# Mutating a nanobody against a Chitinophagaceae anti-sigma factor

The starting design was a 125-residue nanobody (VHH) directed at an anti-sigma factor from Chitinophagaceae, or possibly one domain of it. All structures and binding effects described here were inferred by computation, and none was observed experimentally.

Target sequence: MYNYTPEDLLRFLYHEMNVEDARSLESELSRDWSLREKLAVLKSAQERLNGAMESPRTEVVLNILKYAAATSAQNA

Starting nanobody: QVQLQESGGGLVQAGGSLRLSCAASGRTALLGAMGWFRQAPGKEREFVAAINWDGGSTKYVDSVKGRFTISRDNSKNTVYLEMNSLKPEDTAVYYCGAKFNSSLYDLEPDAFPYWGQGTQVTVSS

Predicted starting complex, target first:
């Protein structure tokens, strides 16, 4: 019934969601393949950022900035 | 669709050791934490040990600390429970559970959407 936002999925991944909401999202993820695909995209991005932060390269930082700029322009 | 398969249970004398395995198959890339639970006859399923993928943080119920060790195989989506110095009160069906959230703050059975079928561990005097 819920339409979870990317922000909800990020809070889930970074352990910022309360217990009740996290359990509800756990249950929905187990039933909703589309929601799992959205989580998979964000989890892949999280893993890339974690690797880059140990030894970030200029290319990685520039790509993040380009993505942020493009996303902001599309939300006009 | 995640499937969990426990193995390694059996009959052992008190003071003995067993190693349980739980293999996750299917679409496992999103799993964030896995754990072991046990249920003795006439009792509710209780938490035993858990491990997450975020850094391999672990948590144990107090009654098994120093005797049980949970570990994982990074390449095979498999968790293990090494059980040493086993006691008759460790006798139970041991279940493997898995969830998407890697947090170890909520380890109640209701927080886990995926479960295996269980493996019997019997510790005799």
């Amino acid at each position: 019934m819920y339409n979870y936002t990317p922000e909800d999925l990020l809070r889930f991944l970074y352990h910022e969601m309360n217990v009740e909401d996290a359990r509800s999202l756990e249950s929905e993820l187990s039933r909703d393949w589309s929601l799992r695909e959205k989580l998979a995209v964000l989890k892949s991005a999280q893993e890339r950022l974690n690797g880059a932060m140990e030894s970030p390269r200029t290319e990685v930082v520039l790509n993040i900035l380009k993505y942020a700029a493009a996303t902001s322009a599309q939300n006009a | 669709q995640v499937q969990l398969q426990e193995s390694g249970g059996g009959l052992v004398q008190a003071g003995g050791s067993l190693r349980l395995s739980c293999a996750a198959s299917g679409r496992t890339a999103l799993l964030g934490a896995m754990g072991w639970f046990r249920q003795a006859p006439g009792k509710e399923r209780e938490f035993v040990a858990a491990i997450n993928w975020d850094g391999g943080s672990t948590k144990y119920v107090d009654s098994v600390k120093g005797r049980f060790t949970i570990s994982r195989d990074n390449s095979k989506n498999t968790v293990y429970l090494e059980m040493n110095s086993l006691k008759p009160e460790d006798t139970a069906v041991y279940y493997c559970g898995a969830k998407f959230n890697s947090s170890l703050y909520d380890l109640e059975p209701d927080a886990f959407p995926y479960w295996g079928q269980g493996t019997q561990v019997t510790v005799s005097s």

Numbering runs sequentially along each chain and follows no antibody scheme. The nanobody sat on a largely helical surface, mostly through CDR3. Its F100 lay against target F12, E26, L29, S30 and R36, and the backbones of F100 and N101 hydrogen-bonded to target E26. Binder S102 and S103 hydrogen-bonded to the target's loop residue H15, while D106 formed a salt bridge with target R23. From CDR1, L30 rested on target R36, L39 and A40.

Each round mutated the baseline, the best design up to that point, and was compared with it.

## The CDR3 core and neighboring CDR1

Round 1 made N101D in CDR3, where the asparagine packed against target F12 and hydrogen-bonded through its backbone to E26. The variant scored far below the starting design and was dropped. It had no reliable pose. Aspartate has nearly the shape of asparagine, so a likely problem was its negative charge beside the acidic target E26.

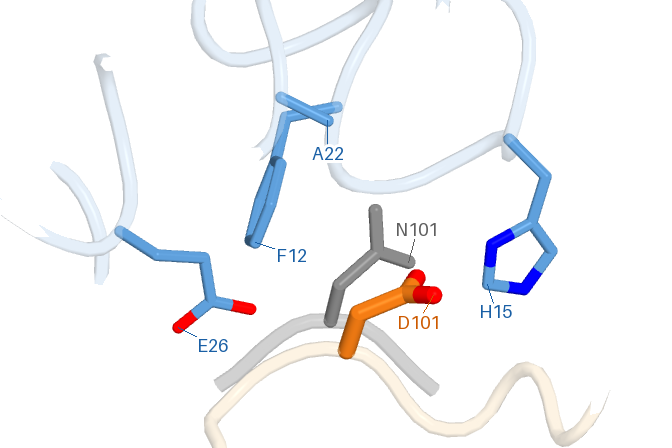
N101D near target F12, H15, A22 and E26, with the old side chain gray, the new one orange and target residues blue. Only one of the repeated predictions is pictured each time, with dashes for its possible hydrogen bonds; the discussion ignores those that don't recur across predictions.

Round 2 paired A29F with F100Y. Binder A29 only grazed target K43, whereas F100 filled the patch around target F12 and E26. The pair was predicted to stabilize the complex and became the baseline. Binder F29 now spread across target A40, K43, S44 and E47, while Y100 kept the old contacts except R36. The ring at 29 plausibly covered helix surface that alanine could not reach, although neither mutation was tested alone.

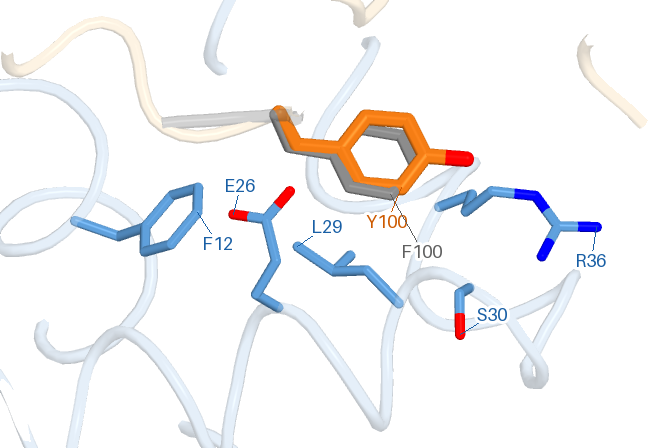
F100Y with target F12, E26, L29, S30 and R36.

Round 3 combined L31D, at a leucine that brushed target K43, with N101V, at the asparagine beside target F12 and E26. This was a much poorer predicted binder, with no dependable pose, and was discarded. Branched valine may have distorted the backbone that bonded to E26, but the new charge at 31 could also have been responsible.

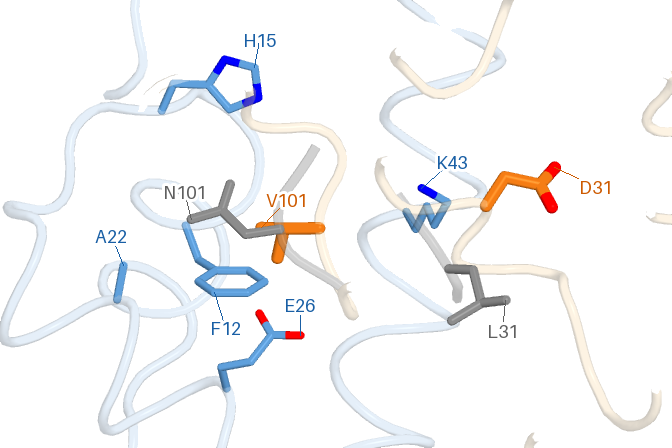
N101V and L31D laid onto the earlier pose, with target F12, H15, A22, E26 and K43.

## The H15 loop and the edges of the interface

Round 4 introduced R27G, S103V and E108W. Binder R27 had a salt bridge with target E37, S103 lay against H15 with a backbone hydrogen bond, and E108 just reached R23. The variant underperformed badly in silico and was not kept. No placement could be trusted. Losing the salt bridge, crowding H15 or adding a bulky tryptophan were all possible causes.

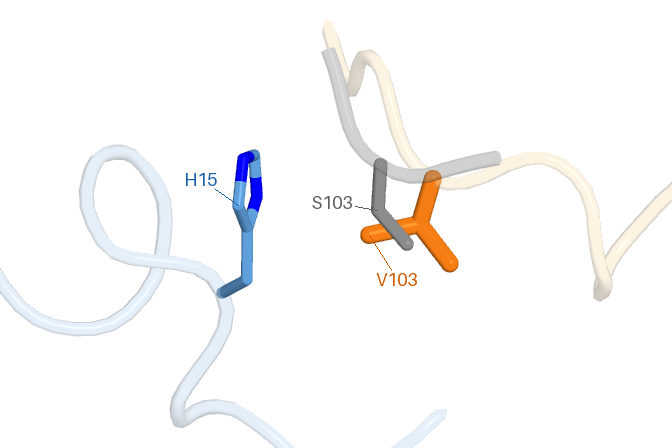
S103V beside target H15.

Round 5 tried Y105H and Y114G. Binder Y105 had no consistent target contact, and Y114 skimmed target S30. The result fell far below the baseline, which stayed in place. The model found no convincing pose. So little contact hardly explained this, though glycine at 114 may have loosened the base of CDR3.

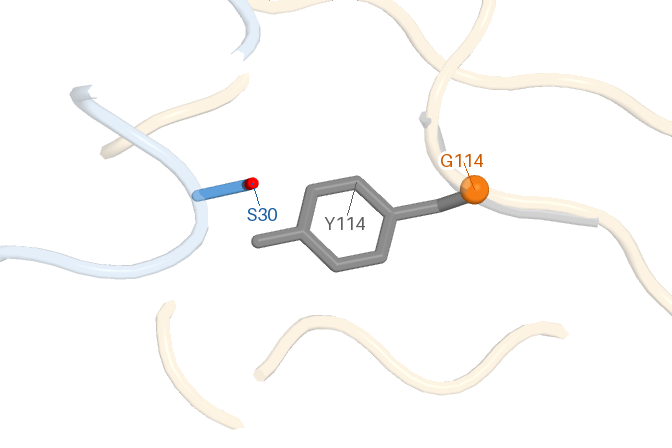
Y114G laid onto the earlier pose, with target S30.

Round 6 changed the same non-contacting tyrosine by itself, as Y105I. It outperformed the baseline in silico and was carried forward. Binder I105 made light contact with target V19. An aliphatic side chain suits a valine neighbor, but the contact was so slight that an effect on loop shape was also plausible.

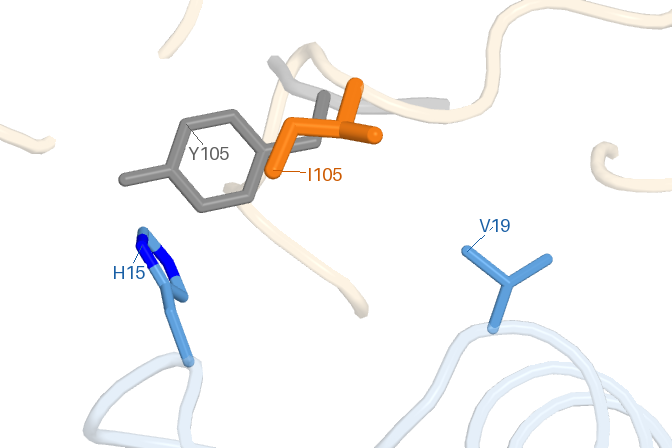
Y105I with target H15 and V19.

Round 7 made F29S and P113A. Binder F29 covered target A40, K43 and E47, with a backbone hydrogen bond to K43, and P113 rested on target E26 and S30. The mutations were predicted to destabilize the complex and were set aside. Binder S29 retained only a glancing contact with K43, and A113 kept E26 but lost S30. Reduced packing at either site could account for the decline.

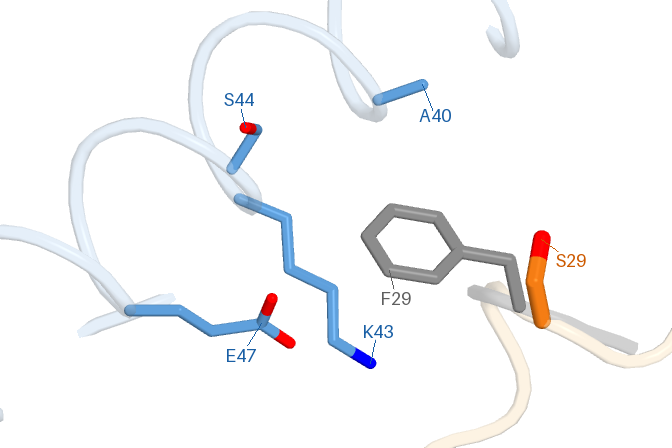
F29S with target A40, K43, S44 and E47.

Round 8 joined S103G, at the serine against target H15, to P113N, at the proline on target E26 and S30. The design scored well below the baseline, lacked a credible pose and was dropped. Both mutations give the backbone more freedom, so CDR3 may have held its shape less well.

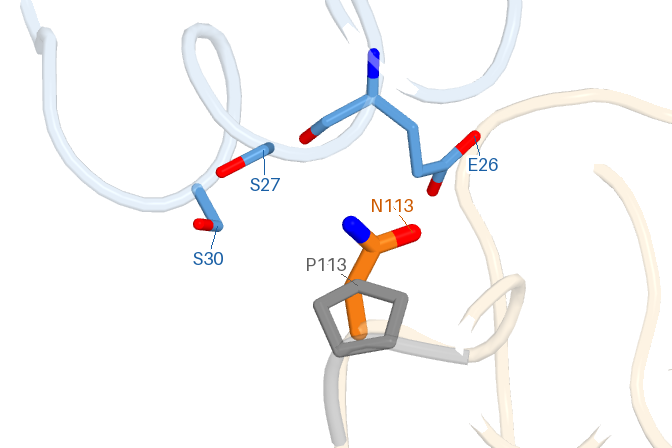
P113N laid onto the earlier pose, with target E26, S27 and S30.

## CDR3 along target E26 and R23

Round 9 tested R27L, N101T and Y114D. Binder R27 no longer had a steady contact, N101 still met target F12 and E26, and Y114 lightly touched target S30. A far poorer predicted binder resulted, and the baseline stood. Again the pose was unresolved. Charged, nonpolar and polar replacements of N101 had now all accompanied large losses, suggesting a specific need for asparagine, although only N101D was isolated.

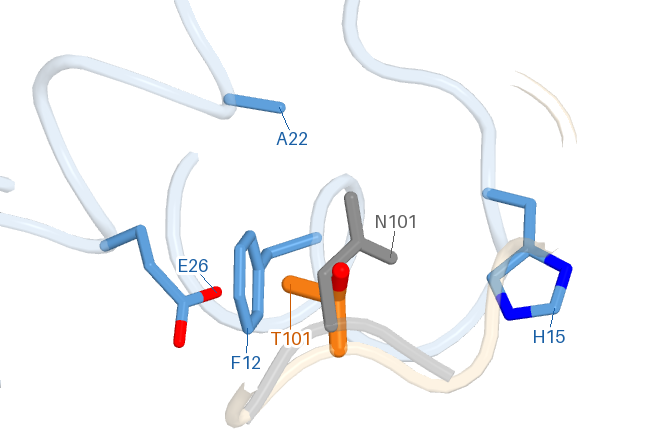
N101T laid onto the earlier pose, with target F12, H15, A22 and E26.

Round 10 brought K99R, S103A and D110S. Binder K99 grazed target E26, S103 sat on H15, and D110 barely reached R23. Together they scored above the baseline and replaced it. Binder R99 packed against E26, S110 hydrogen-bonded to R23, and A103 preserved both the packing and the backbone bond at H15. The serine hydroxyl at 103 thus seemed dispensable, while the gain could have come from any of the mutations.

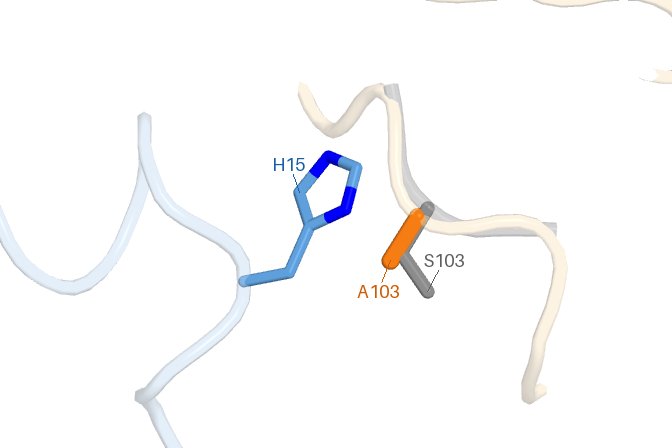
S103A beside target H15.

## CDR1, CDR2 and the charged contacts

Round 11 made L30Y, at the CDR1 leucine nestled among target R36, L39, A40 and K43. Tyrosine was predicted to destabilize the complex severely and was not retained. Binder Y30 kept R36 and A40 and gained a hydrogen bond to target E37, but lost L39 and K43. The long, flat ring probably fitted this site less well, and the added polar contact did not compensate.

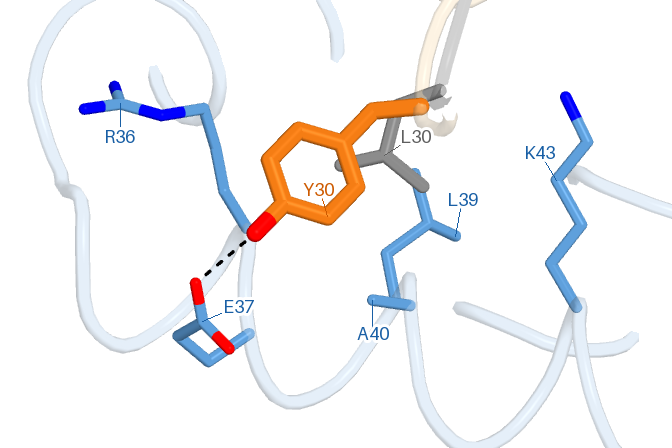
L30Y with target R36, E37, L39, A40 and K43.

Round 12 made the conservative mutations D54E, D106E and Y114F. Binder D54 in CDR2 brushed target H15, D106 packed on V19 and paired with R23, and Y114 skimmed S30. The set underperformed in silico and was left behind. Binder E54 now grazed target Q46, E106 kept the old interactions, and F114 had no steady contact. Binder E108 even gained a salt bridge with target R23, so the contacts offered no clear explanation.

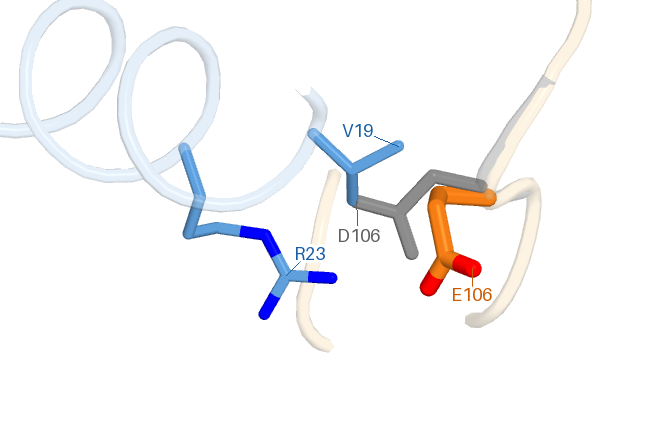
D106E with target V19 and R23.

Round 13 was the reversion R99K, at the arginine lying against target E26. Lysine gave a poorer predicted binder, so arginine stayed. Binder K99 once more barely reached E26. Since both residues are positive, arginine's longer reach and broad guanidinium group likely mattered, supporting a contribution from K99R in round 10.

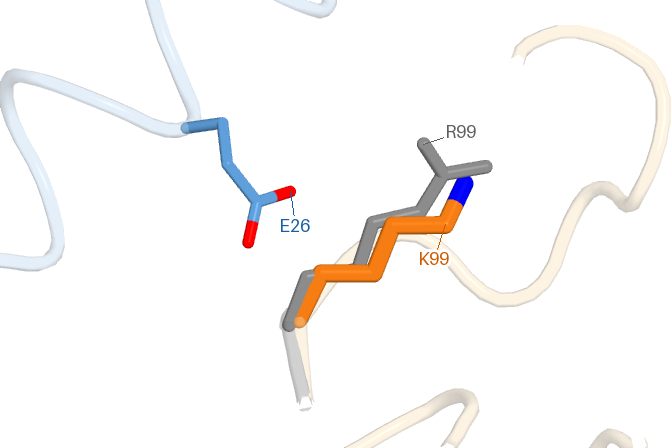
R99K beside target E26.

Round 14 coupled L30V, at the leucine among target R36, L39, A40 and K43, with D54T, at the aspartate that brushed target H15. The pair scored below the baseline and was not adopted. Binder V30 held L39 and A40 but lost R36 and K43, while T54 lightly touched target K43 and E47. Valine may have been too short to span the site, though D54T could have shared the cost.

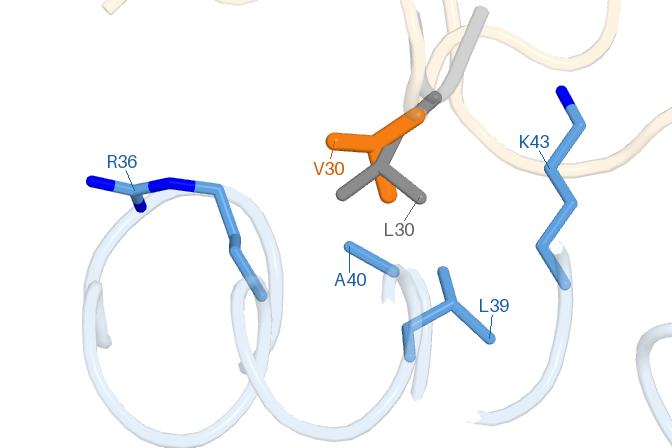
L30V with target R36, L39, A40 and K43.

Round 15 replaced that same leucine through L30R and added D106Y, at the aspartate that met target V19 and R23. This design greatly underperformed in silico and was discarded. It yielded no reliable pose. Arginine would have placed a positive charge between target R36 and K43, and tyrosine could not keep the R23 salt bridge; either may have been costly.

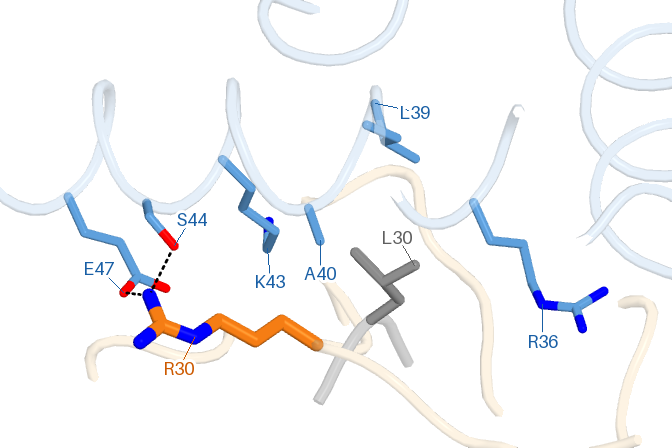
L30R with target R36, L39, A40, K43, S44 and E47.

Round 16 made W53L in CDR2, where the tryptophan had no consistent target contact. The variant was a better predicted binder and became the baseline. Binder L53 had no steady contact either, but neighboring D54 gained a salt bridge with target K43. Removing the bulky ring may have let CDR2 settle into a position that allowed this pairing.

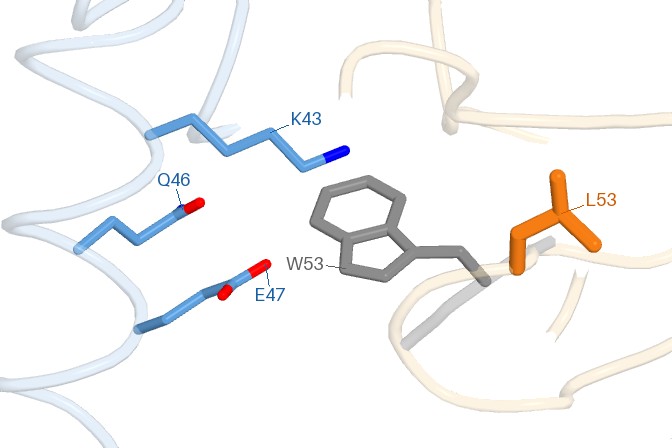
W53L with target K43, Q46 and E47.

## What the target favors

The round 16 design was the best overall. It scored far above the start, had a confidently modelled interface, and carried A29F, W53L, K99R, F100Y, S103A, Y105I and D110S.

Final nanobody: QVQLQESGGGLVQAGGSLRLSCAASGRTFLLGAMGWFRQAPGKEREFVAAINLDGGSTKYVDSVKGRFTISRDNSKNTVYLEMNSLKPEDTAVYYCGARYNSALIDLEPSAFPYWGQGTQVTVSS

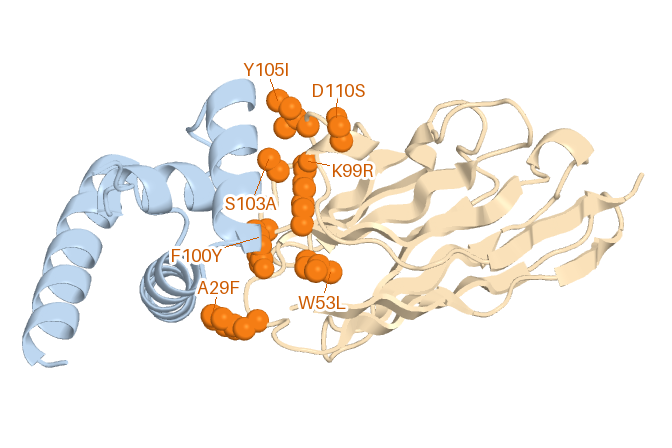
The final complex, with the target pale blue, the binder pale orange and side chains that differ from the start as orange spheres.

The predictions favor a CDR3 centered on target F12 and E26, with arginine at binder position 99, an aromatic ring at 100 and asparagine at 101. Target H15 is served by hydrogen bonds from S102 and the backbone of a small residue at 103, alanine or serine. Isoleucine at 105 suits target V19, D106 and S110 offer polar partners to R23, and P113 covers E26 and S30.

On the target helix from R36 to E47, the predictions favor phenylalanine at binder position 29 and leucine at 30, with D54 pairing with target K43 and leucine rather than tryptophan at 53. They most clearly disfavor aspartate at 101 and tyrosine at 30, and more moderately lysine at 99. Combined mutations also caution, less directly, against other replacements of N101 or L30, shrinking F29, giving up the acid at 106, and loosening CDR3 with glycine or the loss of P113.